A surface that mixes oily and polar groups is an awkward thing to bind, because any polar group that gets covered must give up its water and find another partner. The site on this target, an OmpA family protein from Pseudoxanthomonas, posed that problem. Its helices and loops placed alanines, valines and a tryptophan among glutamines, a glutamate, a serine and an asparagine.

The target sequence, possibly one domain of the protein: MAAADVVDGRSARILFDSGSAVVPADTSARLSGVLGTLSADPGKRVRVSGFHDASGDAAANEALAKQRAEAIQQWLVVNGVAADRITLDKPAQTTGSGDADEARRVDVLVE

The starting binder, a 125-residue nanobody: EVQLVESGGGLVQPGGSLRLSCAASGFTFSYFAMSWVRQAPGKGLEWVATINLNGSLTYYVDSVKGRFTISRDNAKKSLYLQMNSLRAEDTAVYYCARTSFVFSGGQLRPLFPHRGQGTLVTVSS

Modelled complex:
Amino acid sequence: MAAADVVDGRSARILFDSGSAVVPADTSARLSGVLGTLSADPGKRVRVSGFHDASGDAAANEALAKQRAEAIQQWLVVNGVAADRITLDKPAQTTGSGDADEARRVDVLVE
Amino acid sequence: EVQLVESGGGLVQPGGSLRLSCAASGFTFSYFAMSWVRQAPGKGLEWVATINLNGSLTYYVDSVKGRFTISRDNAKKSLYLQMNSLRAEDTAVYYCARTSFVFSGGQLRPLFPHRGQGTLVTVSS
């Protein structure tokens, strides 16, 4: 259970279905702490990084990781986070750690 | 189970007003952006308006800007659409939708997998 992630105001992981950049239904629950932190402190920024699992074509997977990050970035904007507070971070390697379910994710970190 | 029940449709003359309502149940209403979409006879589904989780940001298709106002009451789990200065081309079945998002084609696109049964708005003399 990701209950500790929901109460953490500094970070969250958003888990995606295979091959999908559709924003997951639990995104609001998982980002509630981050949204609260950003609302309470206008000087804070947020870093968004997208990942894919180890399977499939490398170029297509890198594009998918970027699309996932962009979906979460725009979700934050739609929910009141100014675009200039959001950094899309392109990791050196976009293959996520852990098993396939955990690798297919976007990491969100308040700085 | 997601349930969305629209009401408030009817027959109105051009230039008139209607207020649509949507009662939501079966999910945590305040966790989702909500939309109105409409379908004119023989046409595809057209997005009309979207409102974010707490109601602070609203978005409209160009053809309804300045005439329609989307709003929500999270305590009542209700979504609303105030429609003013109605035109014949606004005639459609209006659906309340729980909004999902996908990033595609360089932009965030709303998706409407959960819609109610709709309420008919007819704008005619």

Numbering runs sequentially along each chain, without an antibody scheme. All structures and effects on binding described here were computed, and none was measured at the bench.

## Design 1: Phe103 in CDR3

The replacement was phenylalanine 103 to methionine, and the predicted hold on the target became far tighter. The starting nanobody had no reliable placement, whereas Met103 lay against the target's helical residues Gln67, Glu70, Ala71 and Gln74. A flexible, unbranched side chain may have fitted around the small alanine more easily than a rigid ring. This design became the current lead.

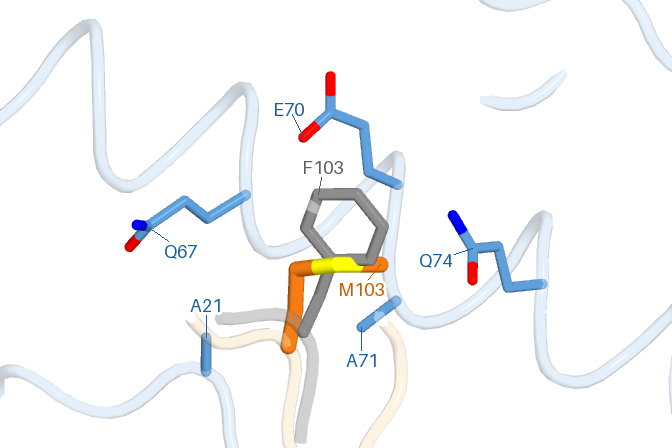
Phenylalanine 103 to methionine, with the old side chain in gray, the new one in orange, and target residues Ala21, Gln67, Glu70, Ala71 and Gln74 in blue. These views use one predicted model apiece and draw its polar contacts as dashes; the text follows the consensus of the predictions, so the two can differ.

## Design 2: Ser100 in CDR3

Serine 100 to glycine seemed to enhance predicted affinity greatly. Neither residue made lasting contact with the target, but the binder's Phe101 and Leu108 both gained contact with target Trp75. Glycine permits backbone angles that other residues resist, so I suspect it let the loop settle against the tryptophan. Gly100 joined Met103 in the current lead.

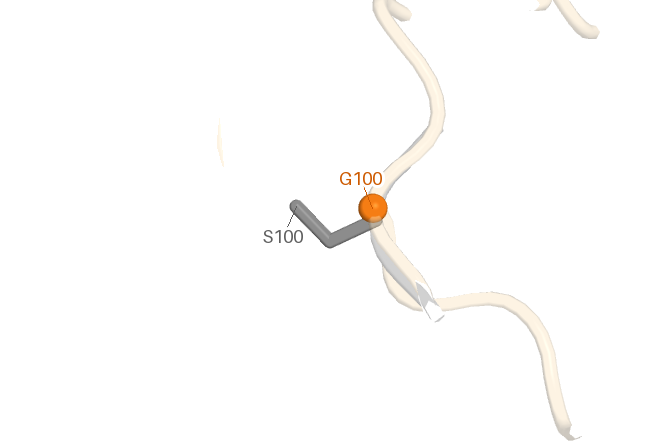
Serine 100 to glycine, with no target residue near enough to be drawn.

## Design 3: Leu111 in CDR3

With leucine 111 to arginine, the nanobody was predicted to rank far below the current lead. Leu111 had rested on target Val22, and the variant could not be placed with confidence. A long, charged side chain was probably a poor partner for that valine, and the leucine stayed.

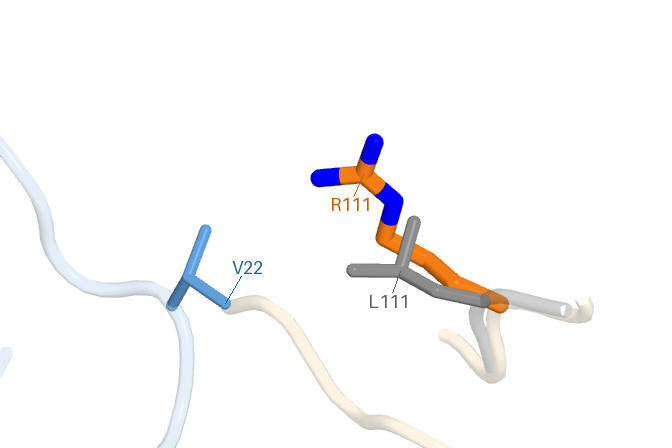
Leucine 111 to arginine, beside target Val22.

## Design 4: Leu57 in CDR2

Changing leucine 57 to glutamate made the modelled hold far looser. Leu57 had only grazed target Val77, Val78 and Gly80, yet the variant had no dependable pose. Such light contact hardly explained the size of the loss, though a carboxylate may have been costly to bring near those valines. Leu57 was kept.

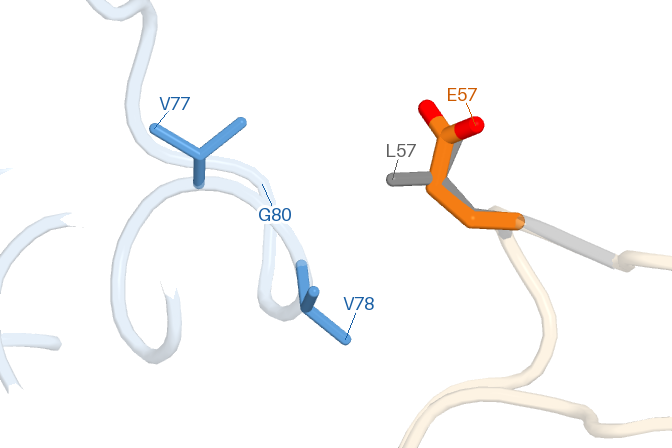
Leucine 57 to glutamate, overlaid on the earlier pose near target Val77, Val78 and Gly80.

## Design 5: Leu53 in CDR2

Leucine 53 to tyrosine appeared to diminish computed affinity sharply. The leucine had nestled against target Trp75 and Asn79, and no convincing complex emerged with tyrosine. The longer, stiffer side chain may not have fitted the same space. The current lead was unchanged.

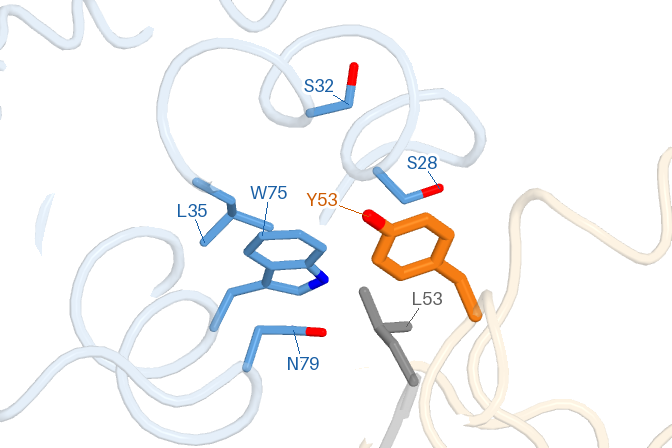
Leucine 53 to tyrosine, among target Ser28, Ser32, Leu35, Trp75 and Asn79.

## Design 6: Val102 in CDR3

With valine 102 to threonine, the binder fell below the current lead in the predictions. Threonine still touched target Val22, but the binder's neighbouring Met103 lost both its main-chain hydrogen bond with target Ala21 and its contact with target Gln67. Since valine and threonine are nearly the same shape, exchanging a methyl for a hydroxyl probably unsettled this stretch of loop. The valine remained.

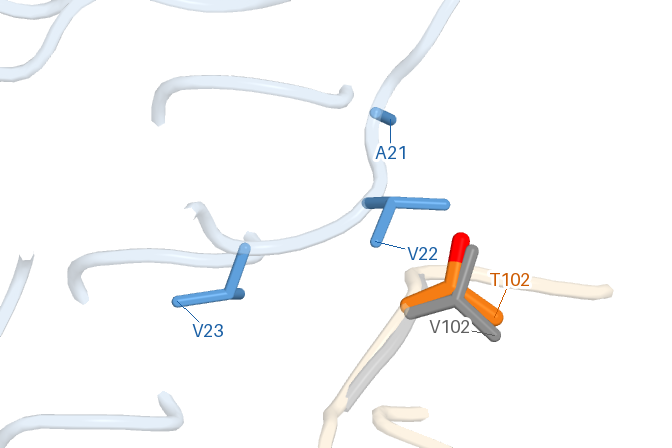
Valine 102 to threonine, alongside target Ala21, Val22 and Val23.

## Design 7: Tyr31 in CDR1

Here the replacement was tyrosine 31 to methionine, and the expected grip was looser. Methionine kept the backbone hydrogen bond to target Ser28 and the contact with Ala29, but no longer packed against Ser28. The binder's Leu53 and Leu108 also came away from target Trp75, suggesting that the ring had helped seat the other loops. Tyr31 was retained.

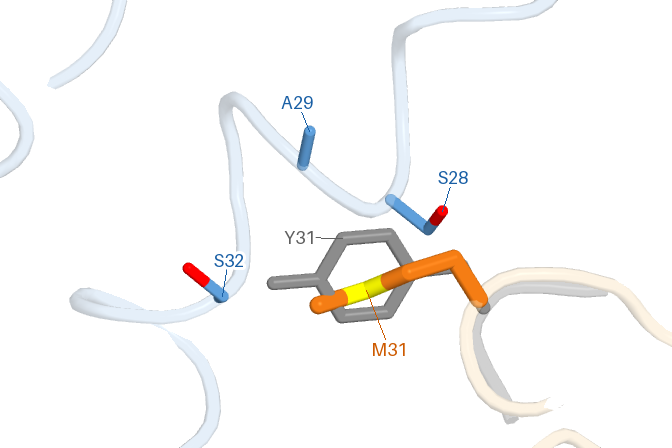
Tyrosine 31 to methionine, near target Ser28, Ala29 and Ser32.

## Design 8: Tyr59 in CDR2

Tyrosine 59 to histidine seemed to cut predicted affinity severely. Tyr59 had just brushed target Val78, and histidine made no persistent contact. That small difference did not account for so large an effect. The replacement was dropped.

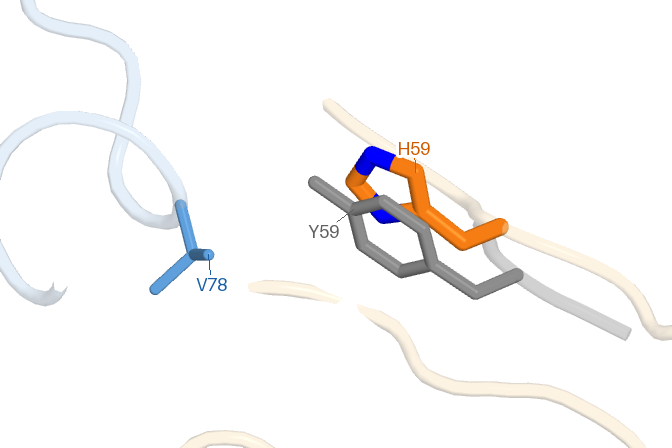
Tyrosine 59 to histidine, beside target Val78.

## Design 9: Val102 in CDR3

With valine 102 to tryptophan, the design was computed to rank far behind the current lead. Valine had sat against target Val22, while the tryptophan variant found no settled position. An indole was probably too bulky where the two backbones ran so close together. Along with the threonine result, this suggested a need for something both compact and nonpolar, and Val102 stayed.

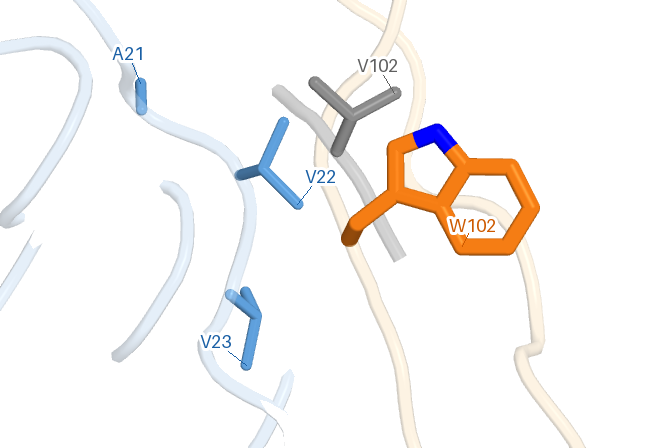
Valine 102 to tryptophan, alongside target Ala21, Val22 and Val23.

## Design 10: Met103 in CDR3

The change from methionine 103 to glutamate left the predicted hold much weaker. Met103 had bonded backbone to backbone with target Ala21 and lain across Gln67, Glu70, Ala71 and Gln74. With glutamate, the placement became uncertain. Repulsion from target Glu70 and the cost of burying a charge were both plausible causes. The current lead kept its methionine.

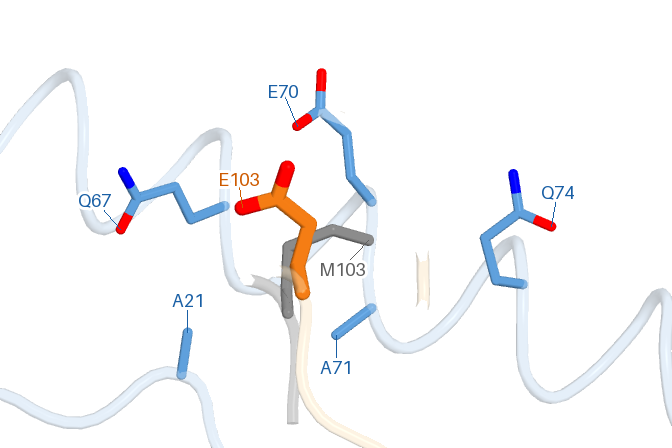
Methionine 103 to glutamate, with target Ala21, Gln67, Glu70, Ala71 and Gln74.

## Design 11: Tyr31 in CDR1

Tyrosine 31 to asparagine appeared to reduce modelled affinity greatly. The backbone hydrogen bond to target Ser28 survived, but packing against Ser28 and Ala29 disappeared, and the binder's Leu108 lost touch with target Trp75. A short, polar amide presumably could not cover the surface that the ring had covered. The design was set aside.

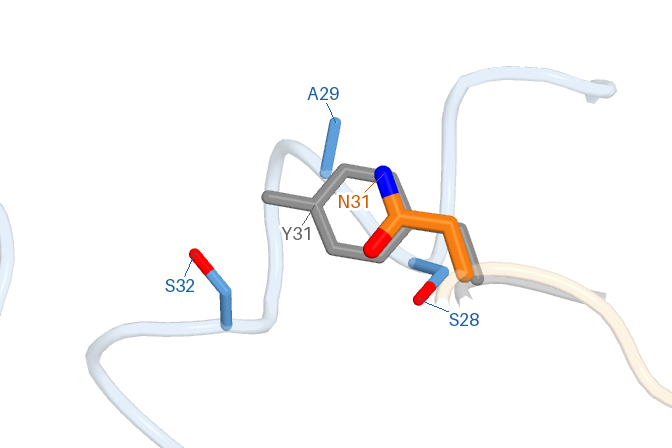
Tyrosine 31 to asparagine, near target Ser28, Ala29 and Ser32.

## Design 12: Tyr31 in CDR1

With tyrosine 31 to valine, the binder was expected to place far below the current lead. Valine preserved the hydrogen bond and packing with target Ser28 but missed Ala29, and the binder's Asn52 lost its hydrogen bond to the backbone of target Val78. Tyrosine stayed, its advantage over all three alternatives perhaps being the breadth to span Ser28 and Ala29 together.

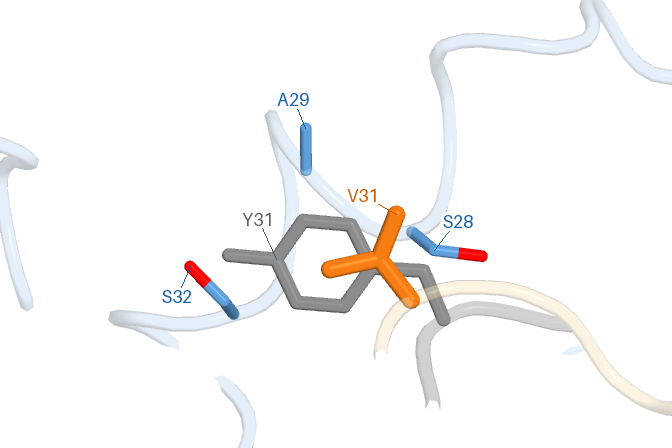
Tyrosine 31 to valine, near target Ser28, Ala29 and Ser32.

## Design 13: Asn52 in CDR2

The replacement was asparagine 52 to histidine, and the computed hold was far looser. Asn52 had leaned on target Val78 and hydrogen bonded to its backbone, whereas the variant gave no trustworthy pose. Histidine can also form hydrogen bonds, but its larger ring may have put the donor in an unsuitable place. Asn52 was kept.

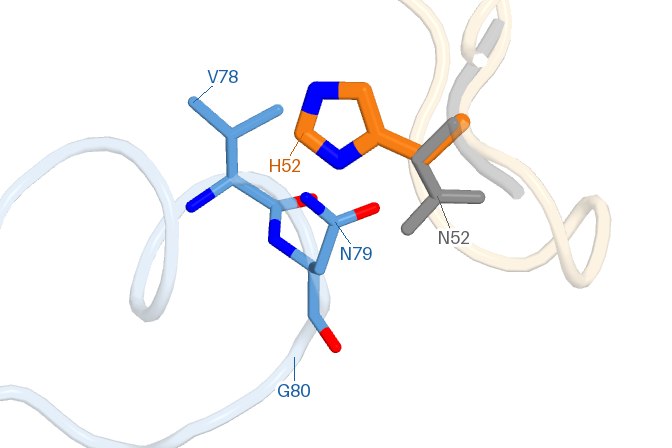
Asparagine 52 to histidine, overlaid on the earlier pose near target Val78, Asn79 and Gly80.

## Design 14: Leu108 in CDR3

Leucine 108 to phenylalanine seemed to enhance predicted affinity. The ring kept leucine's contacts with target Ala71, Gln74 and Trp75 and also reached Val78. Backbone hydrogen bonds from this position to target Gln74, and from the binder's Tyr31 to target Ser28, were lost, so broader nonpolar coverage of the helix apparently outweighed them. Phe108 entered the current lead alongside Gly100 and Met103.

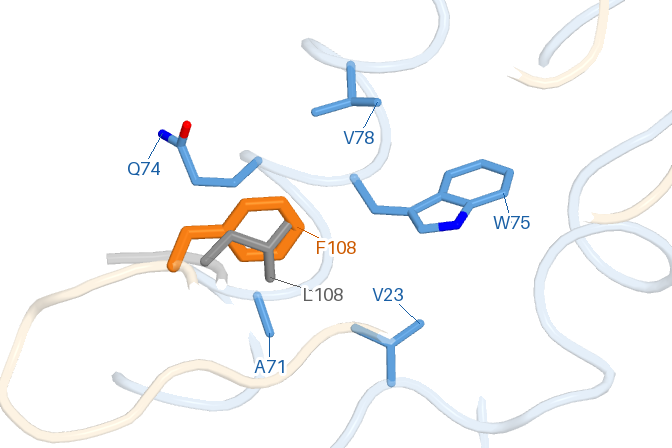
Leucine 108 to phenylalanine, with target Val23, Ala71, Gln74, Trp75 and Val78.

## Design 15: Asn52 in CDR2

With asparagine 52 to phenylalanine, the predicted ranking fell far below that of the current lead. The asparagine's hydrogen bond and packing at target Val78 gave way to a complex with no well-defined arrangement. A phenyl ring offers no donor for that bond, and it may also have crowded the site. The replacement was not adopted.

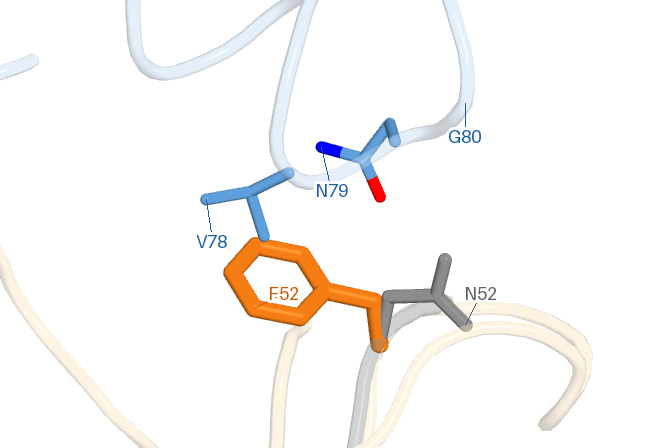
Asparagine 52 to phenylalanine, superimposed on the earlier pose near target Val78, Asn79 and Gly80.

## Design 16: Asn52 in CDR2

Changing asparagine 52 to threonine loosened the modelled grip greatly. Although threonine is small and polar, this variant also lacked a reliable pose, so bulk alone could not explain the results at this position. More likely, the bond to the backbone of target Val78 depended on the reach and geometry of the amide. Asparagine remained.

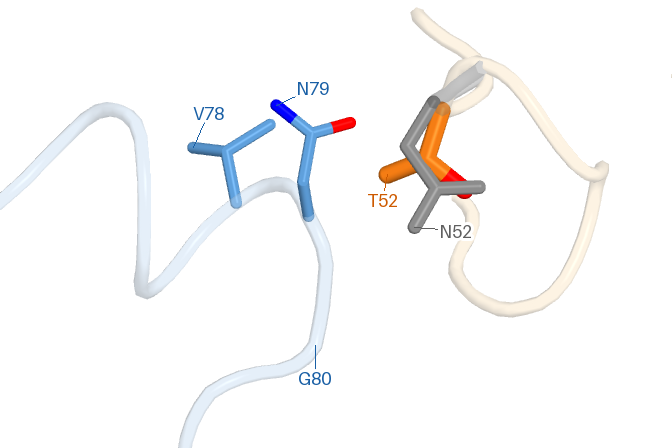
Asparagine 52 to threonine, overlaid on the earlier pose near target Val78, Asn79 and Gly80.

## Design 17: Phe108 in CDR3

Phenylalanine 108 to aspartate appeared to diminish expected affinity drastically. The ring had covered target Ala71, Gln74, Trp75 and Val78, and with aspartate the binder could not be positioned with any certainty. A short carboxylate probably sacrificed that packing while bringing charge to a mostly nonpolar patch. The current lead stood.

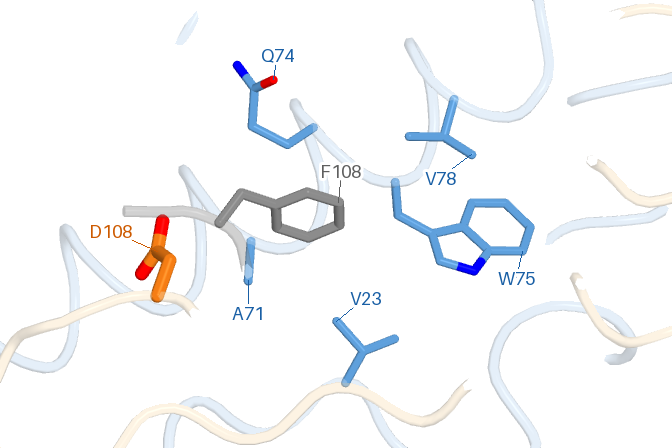
Phenylalanine 108 to aspartate, superimposed on the earlier pose with target Val23, Ala71, Gln74, Trp75 and Val78.

## The best design and what the predictions favored

The best design combined phenylalanine 103 to methionine, serine 100 to glycine and leucine 108 to phenylalanine. It was predicted to bind far better than the starting nanobody, through a confidently modelled interface.

Its sequence: EVQLVESGGGLVQPGGSLRLSCAASGFTFSYFAMSWVRQAPGKGLEWVATINLNGSLTYYVDSVKGRFTISRDNAKKSLYLQMNSLRAEDTAVYYCARTGFVMSGGQFRPLFPHRGQGTLVTVSS

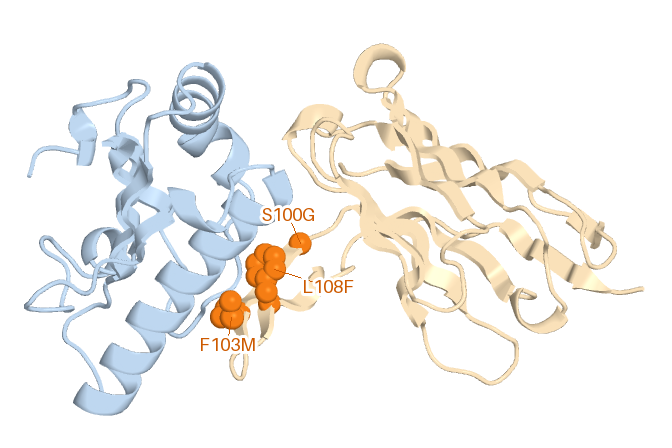
The whole final complex, with the target in pale blue, the binder in pale orange and the side chains that differ from the start as orange spheres.

The predictions favored a largely nonpolar CDR3 that engaged a target loop and helix together. Along the loop, the binder's Phe101 and Met103 made main-chain hydrogen bonds with target Val23 and Ala21, respectively, while a compact valine at 102 and a leucine at 111 covered target Val22. On the helix, the preferred binder residues were a flexible, uncharged methionine at 103 and an aromatic ring at 108. Glycine at 100 seemed to help indirectly, through the conformation of CDR3.

In the binder's other loops, the models favored a broad tyrosine at 31 over target Ser28 and Ala29, an asparagine at 52 bonded to the backbone of target Val78, and a leucine at 53 against target Trp75 and Asn79. The binder's Leu57 and Tyr59 were worth keeping despite their slight contacts. The predictions argued against the charged residues tried at 57, 103, 108 and 111, large rings at 53 and 102, a hydroxyl at 102, smaller side chains at 31, and every substitute tried for the amide at 52.